Nanobody mutations at the interface with a Saccharopolyspora DUF86 protein

The target is a DUF86 domain-containing protein from Saccharopolyspora.

Target sequence: MLIVAEEGTALDSIDVSAPLRAMVRYGEMALEITPADRADLDSEIDEAALAQCLIIMGDAGKALPASFREENEHIPWTDMIELRDRLRHRYWETTAGLLWREAQAIPRLLPQIRAILGSVESR

Starting nanobody, numbered sequentially along the chain: QVQLVESGGGLVQPGGSLRLSCAASRSLFSFSVLGWYRQAPGKERESVASHYTNGLAMYADSVKGRFTISRDNAKNTVYLQMNSLKPEDTAVYYCTTRDRETKRLSWGQGTQVTVSS

Predicted complex (target, then binder):
Amino acid sequence: MLIVAEEGTALDSIDVSAPLRAMVRYGEMALEITPADRADLDSEIDEAALAQCLIIMGDAGKALPASFREENEHIPWTDMIELRDRLRHRYWETTAGLLWREAQAIPRLLPQIRAILGSVESR
Amino acid sequence: QVQLVESGGGLVQPGGSLRLSCAASRSLFSFSVLGWYRQAPGKERESVASHYTNGLAMYADSVKGRFTISRDNAKNTVYLQMNSLKPEDTAVYYCTTRDRETKRLSWGQGTQVTVSS
Repeated sequence: MLIVAEEGTALDSIDVSAPLRAMVRYGEMALEITPADRADLDSEIDEAALAQCLIIMGDAGKALPASFREENEHIPWTDMIELRDRLRHRYWETTAGLLWREAQAIPRLLPQIRAILGSVESR
Repeated sequence: QVQLVESGGGLVQPGGSLRLSCAASRSLFSFSVLGWYRQAPGKERESVASHYTNGLAMYADSVKGRFTISRDNAKNTVYLQMNSLKPEDTAVYYCTTRDRETKRLSWGQGTQVTVSS
């Protein structure tokens, strides 16, 4: 009788792929919306779309188990979640400049999230 | 180096409809954002509609439910269907695109829409 012990209790049974896919999808959209120059983010429509992308990324980060985030500390989870809280709850502090500056982190962030997602999905 | 050519503007009565077209000199897949702006006499240019690569379309509050942005990738053409037109919609309408790689915004020459009885 072959017994294979898989340590992967509640953490391993949680589907982390869906939040990670959402981060990739909306991070990619945020990059597509964000102009090269801050001054060119001058469409209220594009500002709203970018804010929504950043909120969804933070929501996805919040949906991940805390242990999963601890295992992947190279991702600034807390910063993402705090930004989401700010954009949802302190809208009067939201400017095009803030959104543009926050989007500048995404080019570095996305490859790291894709790598985590690829590792999760290859199992 | 993208050329954007708008057409379909004109004079229409209140409650009428127009469809604006914008022919691009390159594949629409080379752009991350497709959009329409307008500028009325004596007013600042304002965004009207945007279409993103994931299929999302978003609109200014003043045109929601009346205007629809769409695209025909085979013809490299962006459309703005304008229904239930009001005198307040009178403006020069500009097609815009954002280059996916450079992130630069390009503008067409504009087409005049006049809503008058």

Every structure and every effect on binding described here comes from computer prediction, with nothing measured at the bench.

1. This mutant has threonine in place of Ala57 in CDR2 and lysine in place of Arg100 in CDR3. Ala57 has no stable contact with the target, while Arg100 forms a salt bridge with target Glu32. Predicted binding is essentially unchanged, so the starting nanobody remains the best design so far. Neither new residue holds a steady contact. The salt bridge appears dispensable, although the two mutations are only seen together.

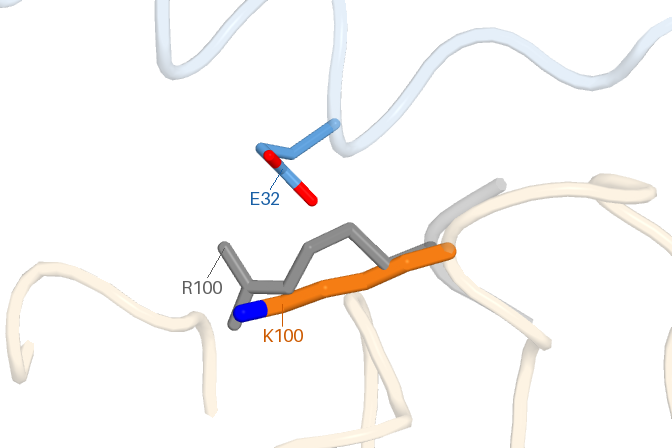
Lysine in place of Arg100 near target Glu32, with the old side chain in gray, the new one in orange and the target in blue. Each close-up shows one of several predicted models, with close polar atoms joined by dashes; a bond that most other predictions lack is treated as absent in the text.

2. Phenylalanine goes in place of Tyr52 in CDR2. The tyrosine rests against target Met29, Ile33 and Ala49 and hydrogen bonds to Asp46. The predicted effect is strongly negative, and tyrosine stays. The mutant has no reliable binding pose. Since phenylalanine lacks only the hydroxyl, the likely cause is that Asp46 loses a hydrogen bond donor and is left facing a nonpolar ring.

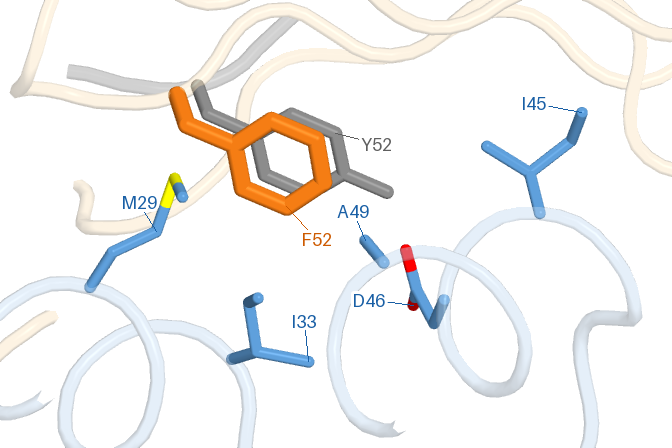
Phenylalanine in place of Tyr52, with target Met29, Ile33, Ile45, Asp46 and Ala49.

3. Here alanine is in place of Ser32 in CDR1, which lies against the target's Glu32 and hydrogen bonds to its backbone. The mutant comes out level in the prediction and is not carried forward. Alanine still touches Glu32 but cannot make the hydrogen bond, which suggests that this bond contributes little by itself.

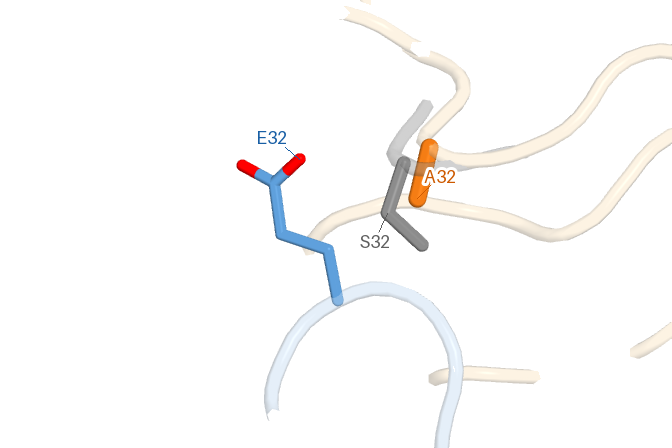
Alanine in place of the nanobody's Ser32, beside target Glu32.

4. The mutation is isoleucine in place of Thr102, a CDR3 residue that only grazes target Ala36. Binding is expected to stay about the same, and threonine is retained. Ile102 finds no lasting contact, so the added hydrophobic surface presumably has nothing to bury itself against.

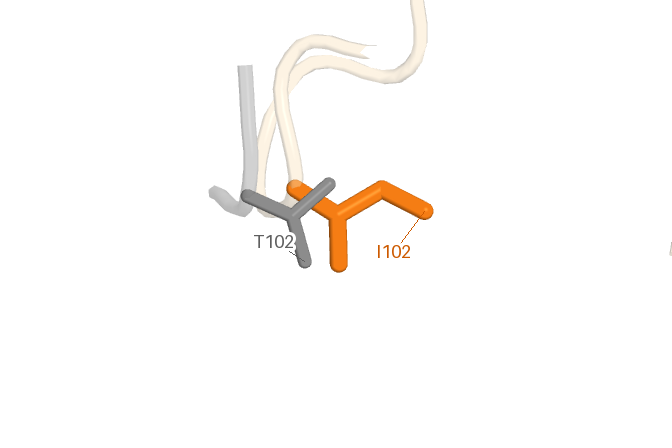
Isoleucine in place of Thr102, with no target residue near enough to be drawn.

5. Alanine is tried in place of Tyr52, whose ring meets target Met29, Ile33 and Ala49 and whose hydroxyl bonds to Asp46. This mutant is expected to be a much weaker binder and is dropped. No dependable pose emerges. A methyl group probably falls short in both roles, neither covering the hydrophobic patch nor pairing with the carboxylate.

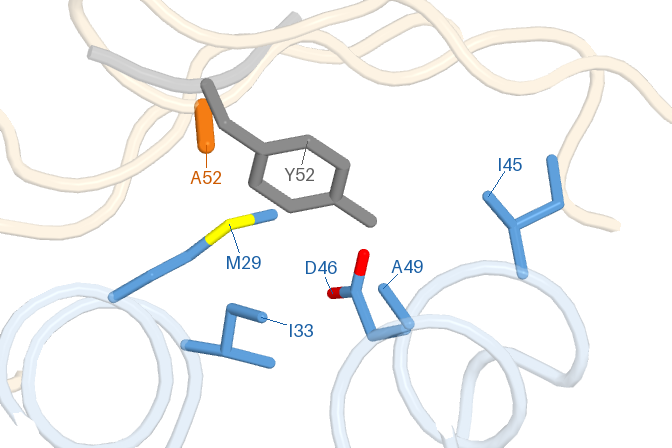
Alanine in place of Tyr52, overlaid on the earlier design's pose, with target Met29, Ile33, Ile45, Asp46 and Ala49.

6. This mutant carries aspartate in place of both Ser32 and Tyr52. The serine bonds to the backbone of target Glu32, and the tyrosine contacts Met29, Ile33, Asp46 and Ala49. The pair is predicted to diminish binding sharply, and neither is kept. The nanobody can no longer be placed on the target with confidence. Repulsion from Glu32 and Asp46 is plausible, but losing Tyr52 is so costly already that Asp32 cannot be judged separately.

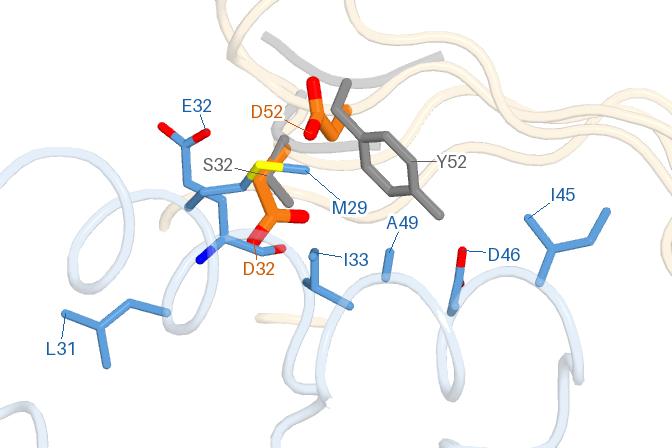
Aspartates in place of Ser32 and Tyr52, overlaid on the earlier design's pose, with target residues including Met29, Glu32, Ile33 and Asp46.

7. Valine goes in place of Ser50, a CDR2 residue that also hydrogen bonds to target Asp46. The mutant comes out far behind in the prediction, so serine stays. There is no trustworthy pose to inspect. Valine removes a hydroxyl and adds branched bulk beside a charged group, and either could be responsible. Together with the phenylalanine result, this points to Asp46 needing its polar partners.

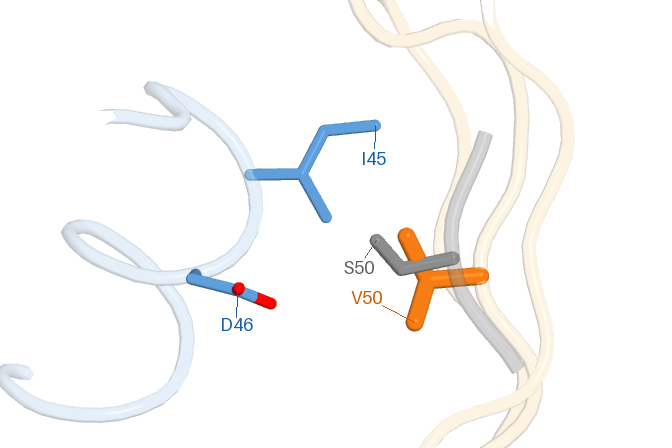
Valine in place of Ser50, with target Ile45 and Asp46.

8. Two mutations come together: leucine in place of Met58 in CDR2 and lysine in place of Leu105 in CDR3. Met58 leans on target Ala49, and Leu105 has no regular contact. The predicted effect is positive, and this becomes the best design so far. Leu58 sits against target Ile45, while Lys105 forms a salt bridge with Asp42 and a hydrogen bond to the backbone of Asp40. Framework Tyr37 also settles against Asp42, although the nanobody's Asn54 leaves Met29 and its Arg100 loses the bridge to Glu32. Both new residues suit their neighbors, one hydrophobic and the other acidic, so the gain could come from either or both.

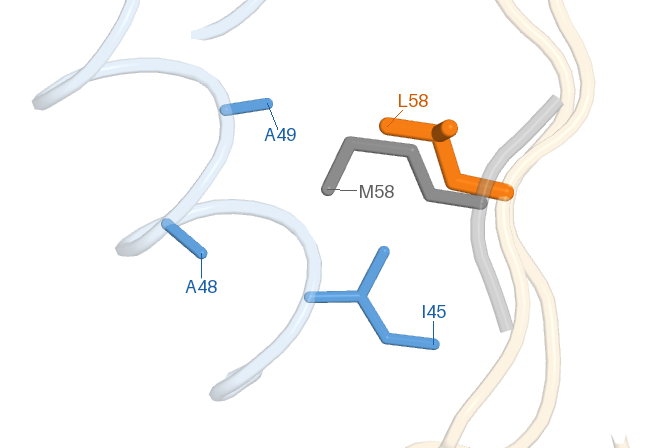
Leucine in place of Met58, with target Ile45, Ala48 and Ala49.

9. Tyrosine is put in place of Leu56 in CDR2, which now only brushes target Met29. The mutant is expected to be a weaker binder than the best design so far, and leucine is kept. Tyr56 does make fuller contact with Met29, so the contacts do not account for the loss.

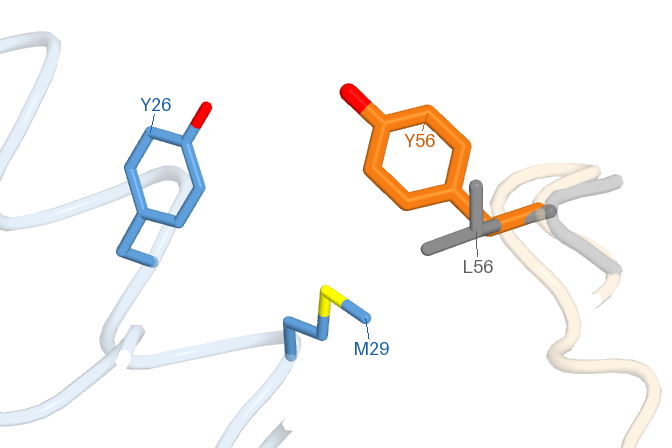
Tyrosine in place of Leu56, with target Tyr26 and Met29.

10. This mutant has isoleucine in place of Leu58, the residue lying against target Ile45. The predicted effect is large and negative, and leucine stays. Ile58 still reaches Ile45. Elsewhere, the nanobody's Arg100 regains its bridge to Glu32 and Lys105 loses its bond to the Asp40 backbone. These changes hardly explain so big a drop. Branching next to the backbone may fit poorly here, since both methionine and leucine lack it.

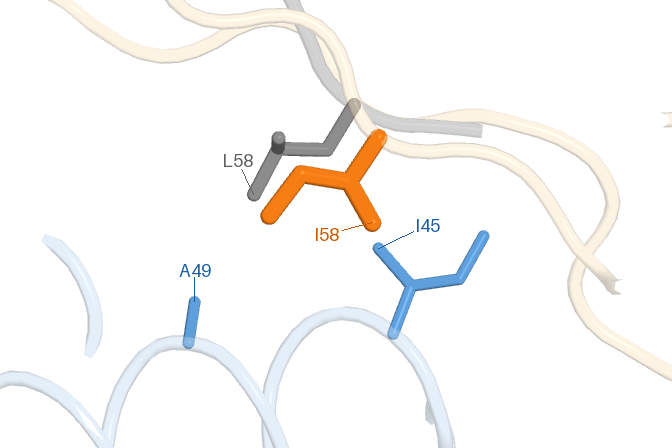
Isoleucine in place of Leu58, with target Ile45 and Ala49.

11. The mutations are isoleucine in place of Ser32 and tryptophan in place of Tyr52. Ser32 bonds to the backbone of target Glu32, and Tyr52 lies against Met29, Ile33 and Asp46, hydrogen bonding to the last. The mutant comes out behind in the prediction and is set aside. The nanobody shifts on the target, with Ile32 touching Met29 and Glu32, and Trp52 spreading over Met29, Ile33, Ile45, Asp46 and Ala49. Neither keeps the old hydrogen bond. The nanobody's Asn54 picks up target Arg25 and Met29, and Tyr37 moves onto Ile45, but the framework bonds from Tyr37 to Asp42 and from Ser47 to Ser43 break. The extra packing apparently fails to repay the lost polar contacts, though the blame cannot be divided between the mutations.

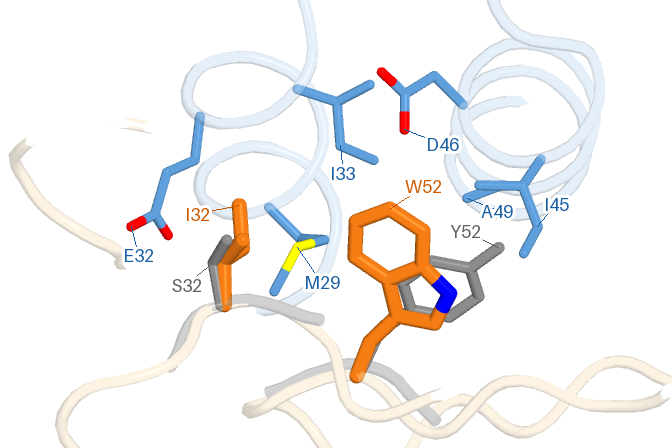
Isoleucine in place of Ser32 and tryptophan in place of Tyr52, with the old binder overlaid on the new pose beside target Met29, Glu32, Ile33, Ile45, Asp46 and Ala49.

12. Glycine goes in place of Tyr52, taking away the side chain that contacts target Met29, Ile33 and Asp46. It is predicted to diminish binding severely and is not adopted. As with alanine, no convincing pose is found. Losing both ring and hydroxyl is the likely reason, and extra backbone flexibility may add to it.

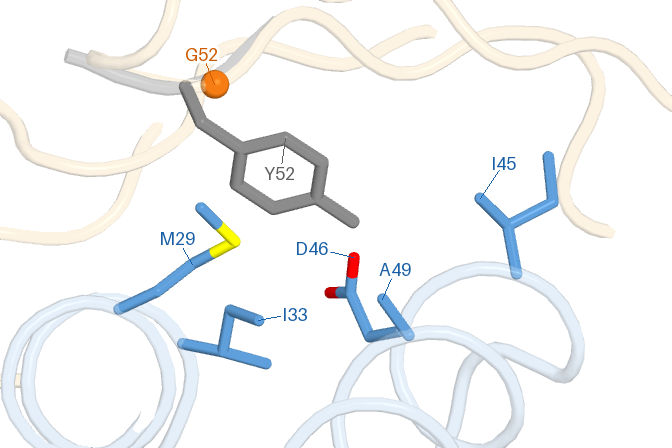
Glycine in place of Tyr52, with target Met29, Ile33, Ile45, Asp46 and Ala49.

13. Threonine is tried in place of Lys103 in CDR3. The lysine runs along Pro35 and Ala36 in a target loop and hydrogen bonds to the backbone of Leu31. The predicted effect is negative, so lysine remains. Thr103 still touches Pro35 and bonds to the Ala36 backbone, but it seems too short to reach Leu31. The nanobody also loses the packing of Tyr37 against Asp42 and the bond from Lys105 to Asp40.

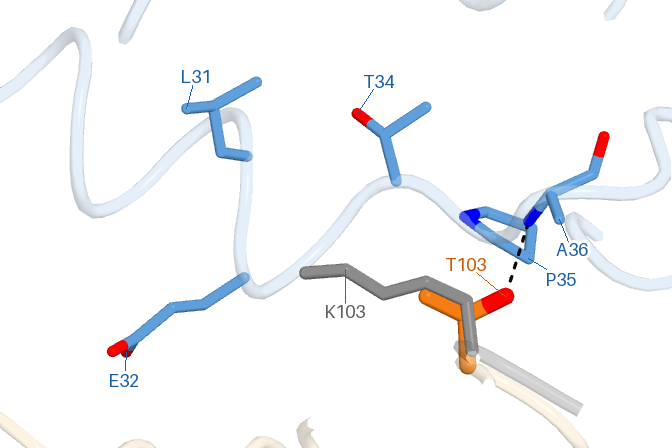
Threonine in place of Lys103, with target Leu31, Glu32, Thr34, Pro35 and Ala36.

14. Here histidine is in place of Thr53, a CDR2 residue that touches and hydrogen bonds to target Glu32. The prediction shows no real change in binding, and threonine stays. His53 makes only glancing contact with Glu32, while the nanobody's Arg100 re-forms its salt bridge there. One partner may be standing in for the other.

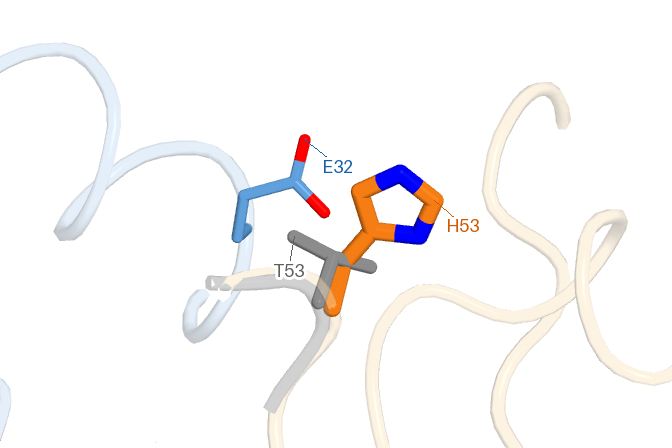
Histidine in place of Thr53, beside target Glu32.

15. This mutant combines leucine in place of Tyr52 with aspartate in place of Leu58. Tyr52 contacts target Met29, Ile33 and Asp46, and Leu58 rests on Ile45. It is expected to be a far weaker binder, and both mutations are discarded. No credible pose results. Leu52 offers Asp46 no hydrogen bond and Asp58 would set a charge against a hydrophobic side chain, so either might be enough.

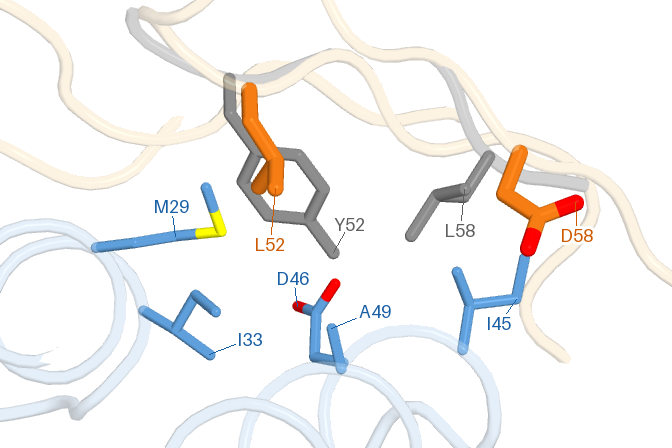
Leucine in place of Tyr52 and aspartate in place of Leu58, with target Met29, Ile33, Ile45, Asp46 and Ala49.

16. Threonine goes in place of Ser32, which touches target Glu32 and bonds to its backbone. The mutation is predicted to boost binding, making this the best design so far. Thr32 preserves both interactions, and in CDR3 Arg104 gains a salt bridge with target Asp37. Since alanine is neutral here, the hydroxyl alone is an unlikely explanation. The added methyl may improve the fit or steady the loop, but the link to the new salt bridge is unclear.

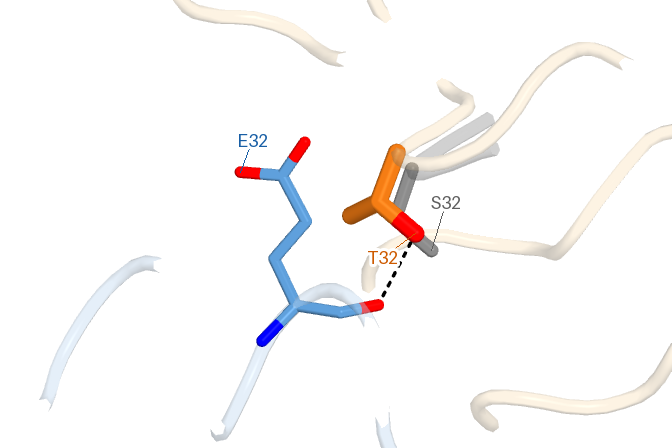
Threonine in place of the nanobody's Ser32, beside target Glu32.

17. The mutation is leucine in place of Lys103, which lies along target Pro35 and Ala36 and bonds to the Leu31 backbone. This mutant comes out behind in the prediction, and lysine is retained. Leu103 keeps the packing on Pro35 and Ala36 but loses the hydrogen bond. Threonine loses the same bond, so the position probably needs lysine's reach and charged tip as well as its hydrocarbon stem.

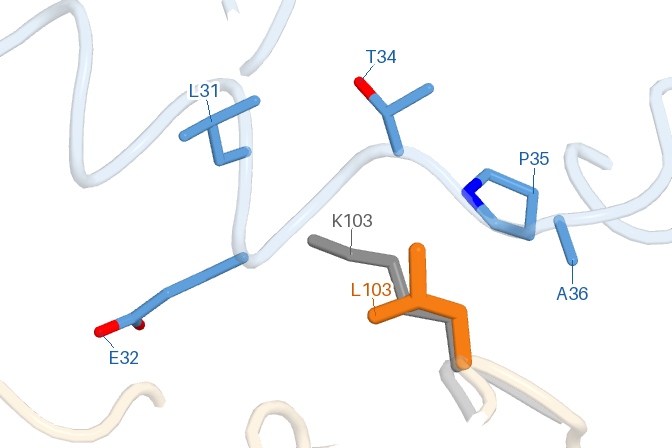
Leucine in place of Lys103, with target Leu31, Glu32, Thr34, Pro35 and Ala36.

18. Leucine is put in place of Arg98 in CDR3. The arginine forms a salt bridge with target Asp46, bonds to the backbone of Ile33 and lies against Pro35. The mutant is expected to be a stronger binder and takes over as the best design so far. Leu98 gives up the polar interactions and nestles against Ile33 and Pro35. The nanobody's Tyr52 gains packing on Asp46, and Arg100 again bridges to Glu32. Burying arginine carries a desolvation cost that its bonds may not repay here, especially when Asp46 already has Ser50 and Tyr52 as partners.

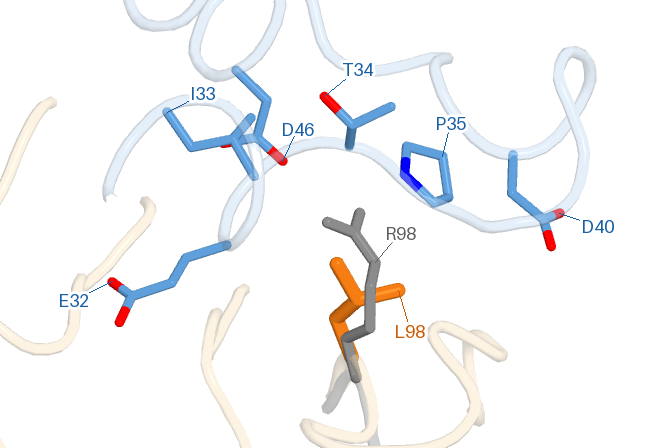
Leucine in place of Arg98, with target Glu32, Ile33, Thr34, Pro35, Asp40 and Asp46.

19. This mutant has asparagine in place of Tyr59, a CDR2 residue in only faint contact with target Ile45. The predicted effect is neutral, and tyrosine stays. Asn59 is just as peripheral, and framework Ser47 loses a hydrogen bond to the backbone of target Glu44. Neither the ring nor that bond appears to matter much.

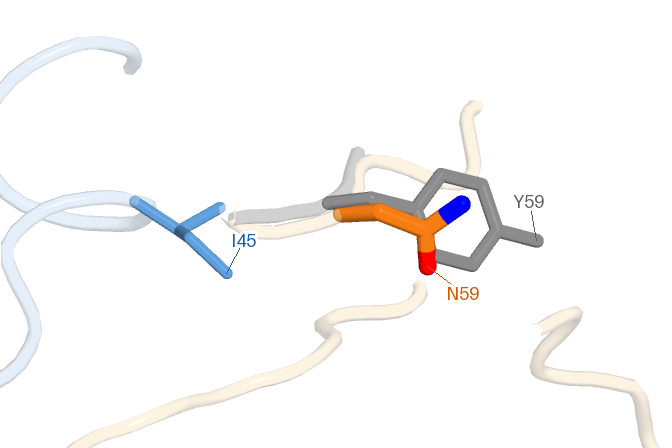
Asparagine in place of Tyr59, near target Ile45.

The best design overall is mutant 18, with threonine in place of Ser32, leucine in place of Met58 and Arg98, and lysine in place of Leu105. It comes out far ahead of the starting nanobody in the prediction, and its interface is modelled with confidence.

Final sequence: QVQLVESGGGLVQPGGSLRLSCAASRSLFSFTVLGWYRQAPGKERESVASHYTNGLALYADSVKGRFTISRDNAKNTVYLQMNSLKPEDTAVYYCTTLDRETKRKSWGQGTQVTVSS

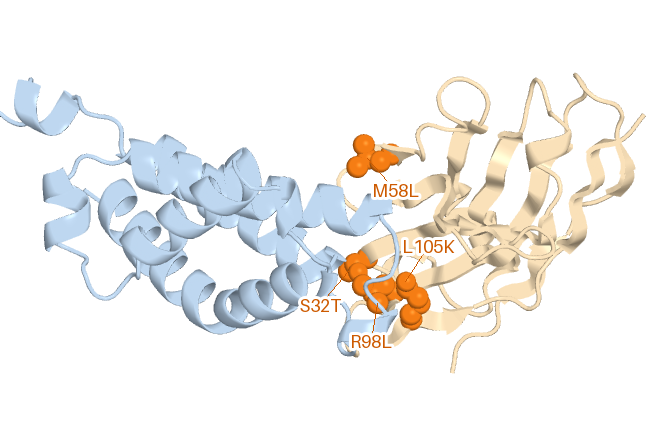
The whole final complex, with the target in pale blue, the nanobody in pale orange and the side chains that differ from the start as orange spheres.

Against this target, the predictions favor hydroxyl partners for Asp46 with hydrophobic contacts around them. The nanobody's Ser50 and Tyr52 supply the hydroxyls, and the tyrosine ring also covers target Met29 and Ile33. Every mutant that changes either residue is predicted to bind worse. Leucine suits position 58, against target Ile45, and position 98, against Ile33 and Pro35, where it is favored over a salt-bridging arginine.

Around that core, the favored binder has threonine at 32 beside target Glu32 and lysine at 103 reaching the Leu31 backbone. Its Arg104 and Lys105 meet target Asp37 and Asp42, while framework Tyr37 and Ser47 hydrogen bond to Asp42 and Ser43, although none of these residues is tested alone. Nanobody positions 53, 57, 59, 100 and 102 tolerate the mutations tried without a predicted gain.

The predictions argue against removing the hydroxyl at 50 or 52, putting isoleucine at 58 or tyrosine at 56, and shortening or neutralizing Lys103. Acidic residues facing this acidic surface also look unpromising, though they appear only in mutants that lose Tyr52 as well.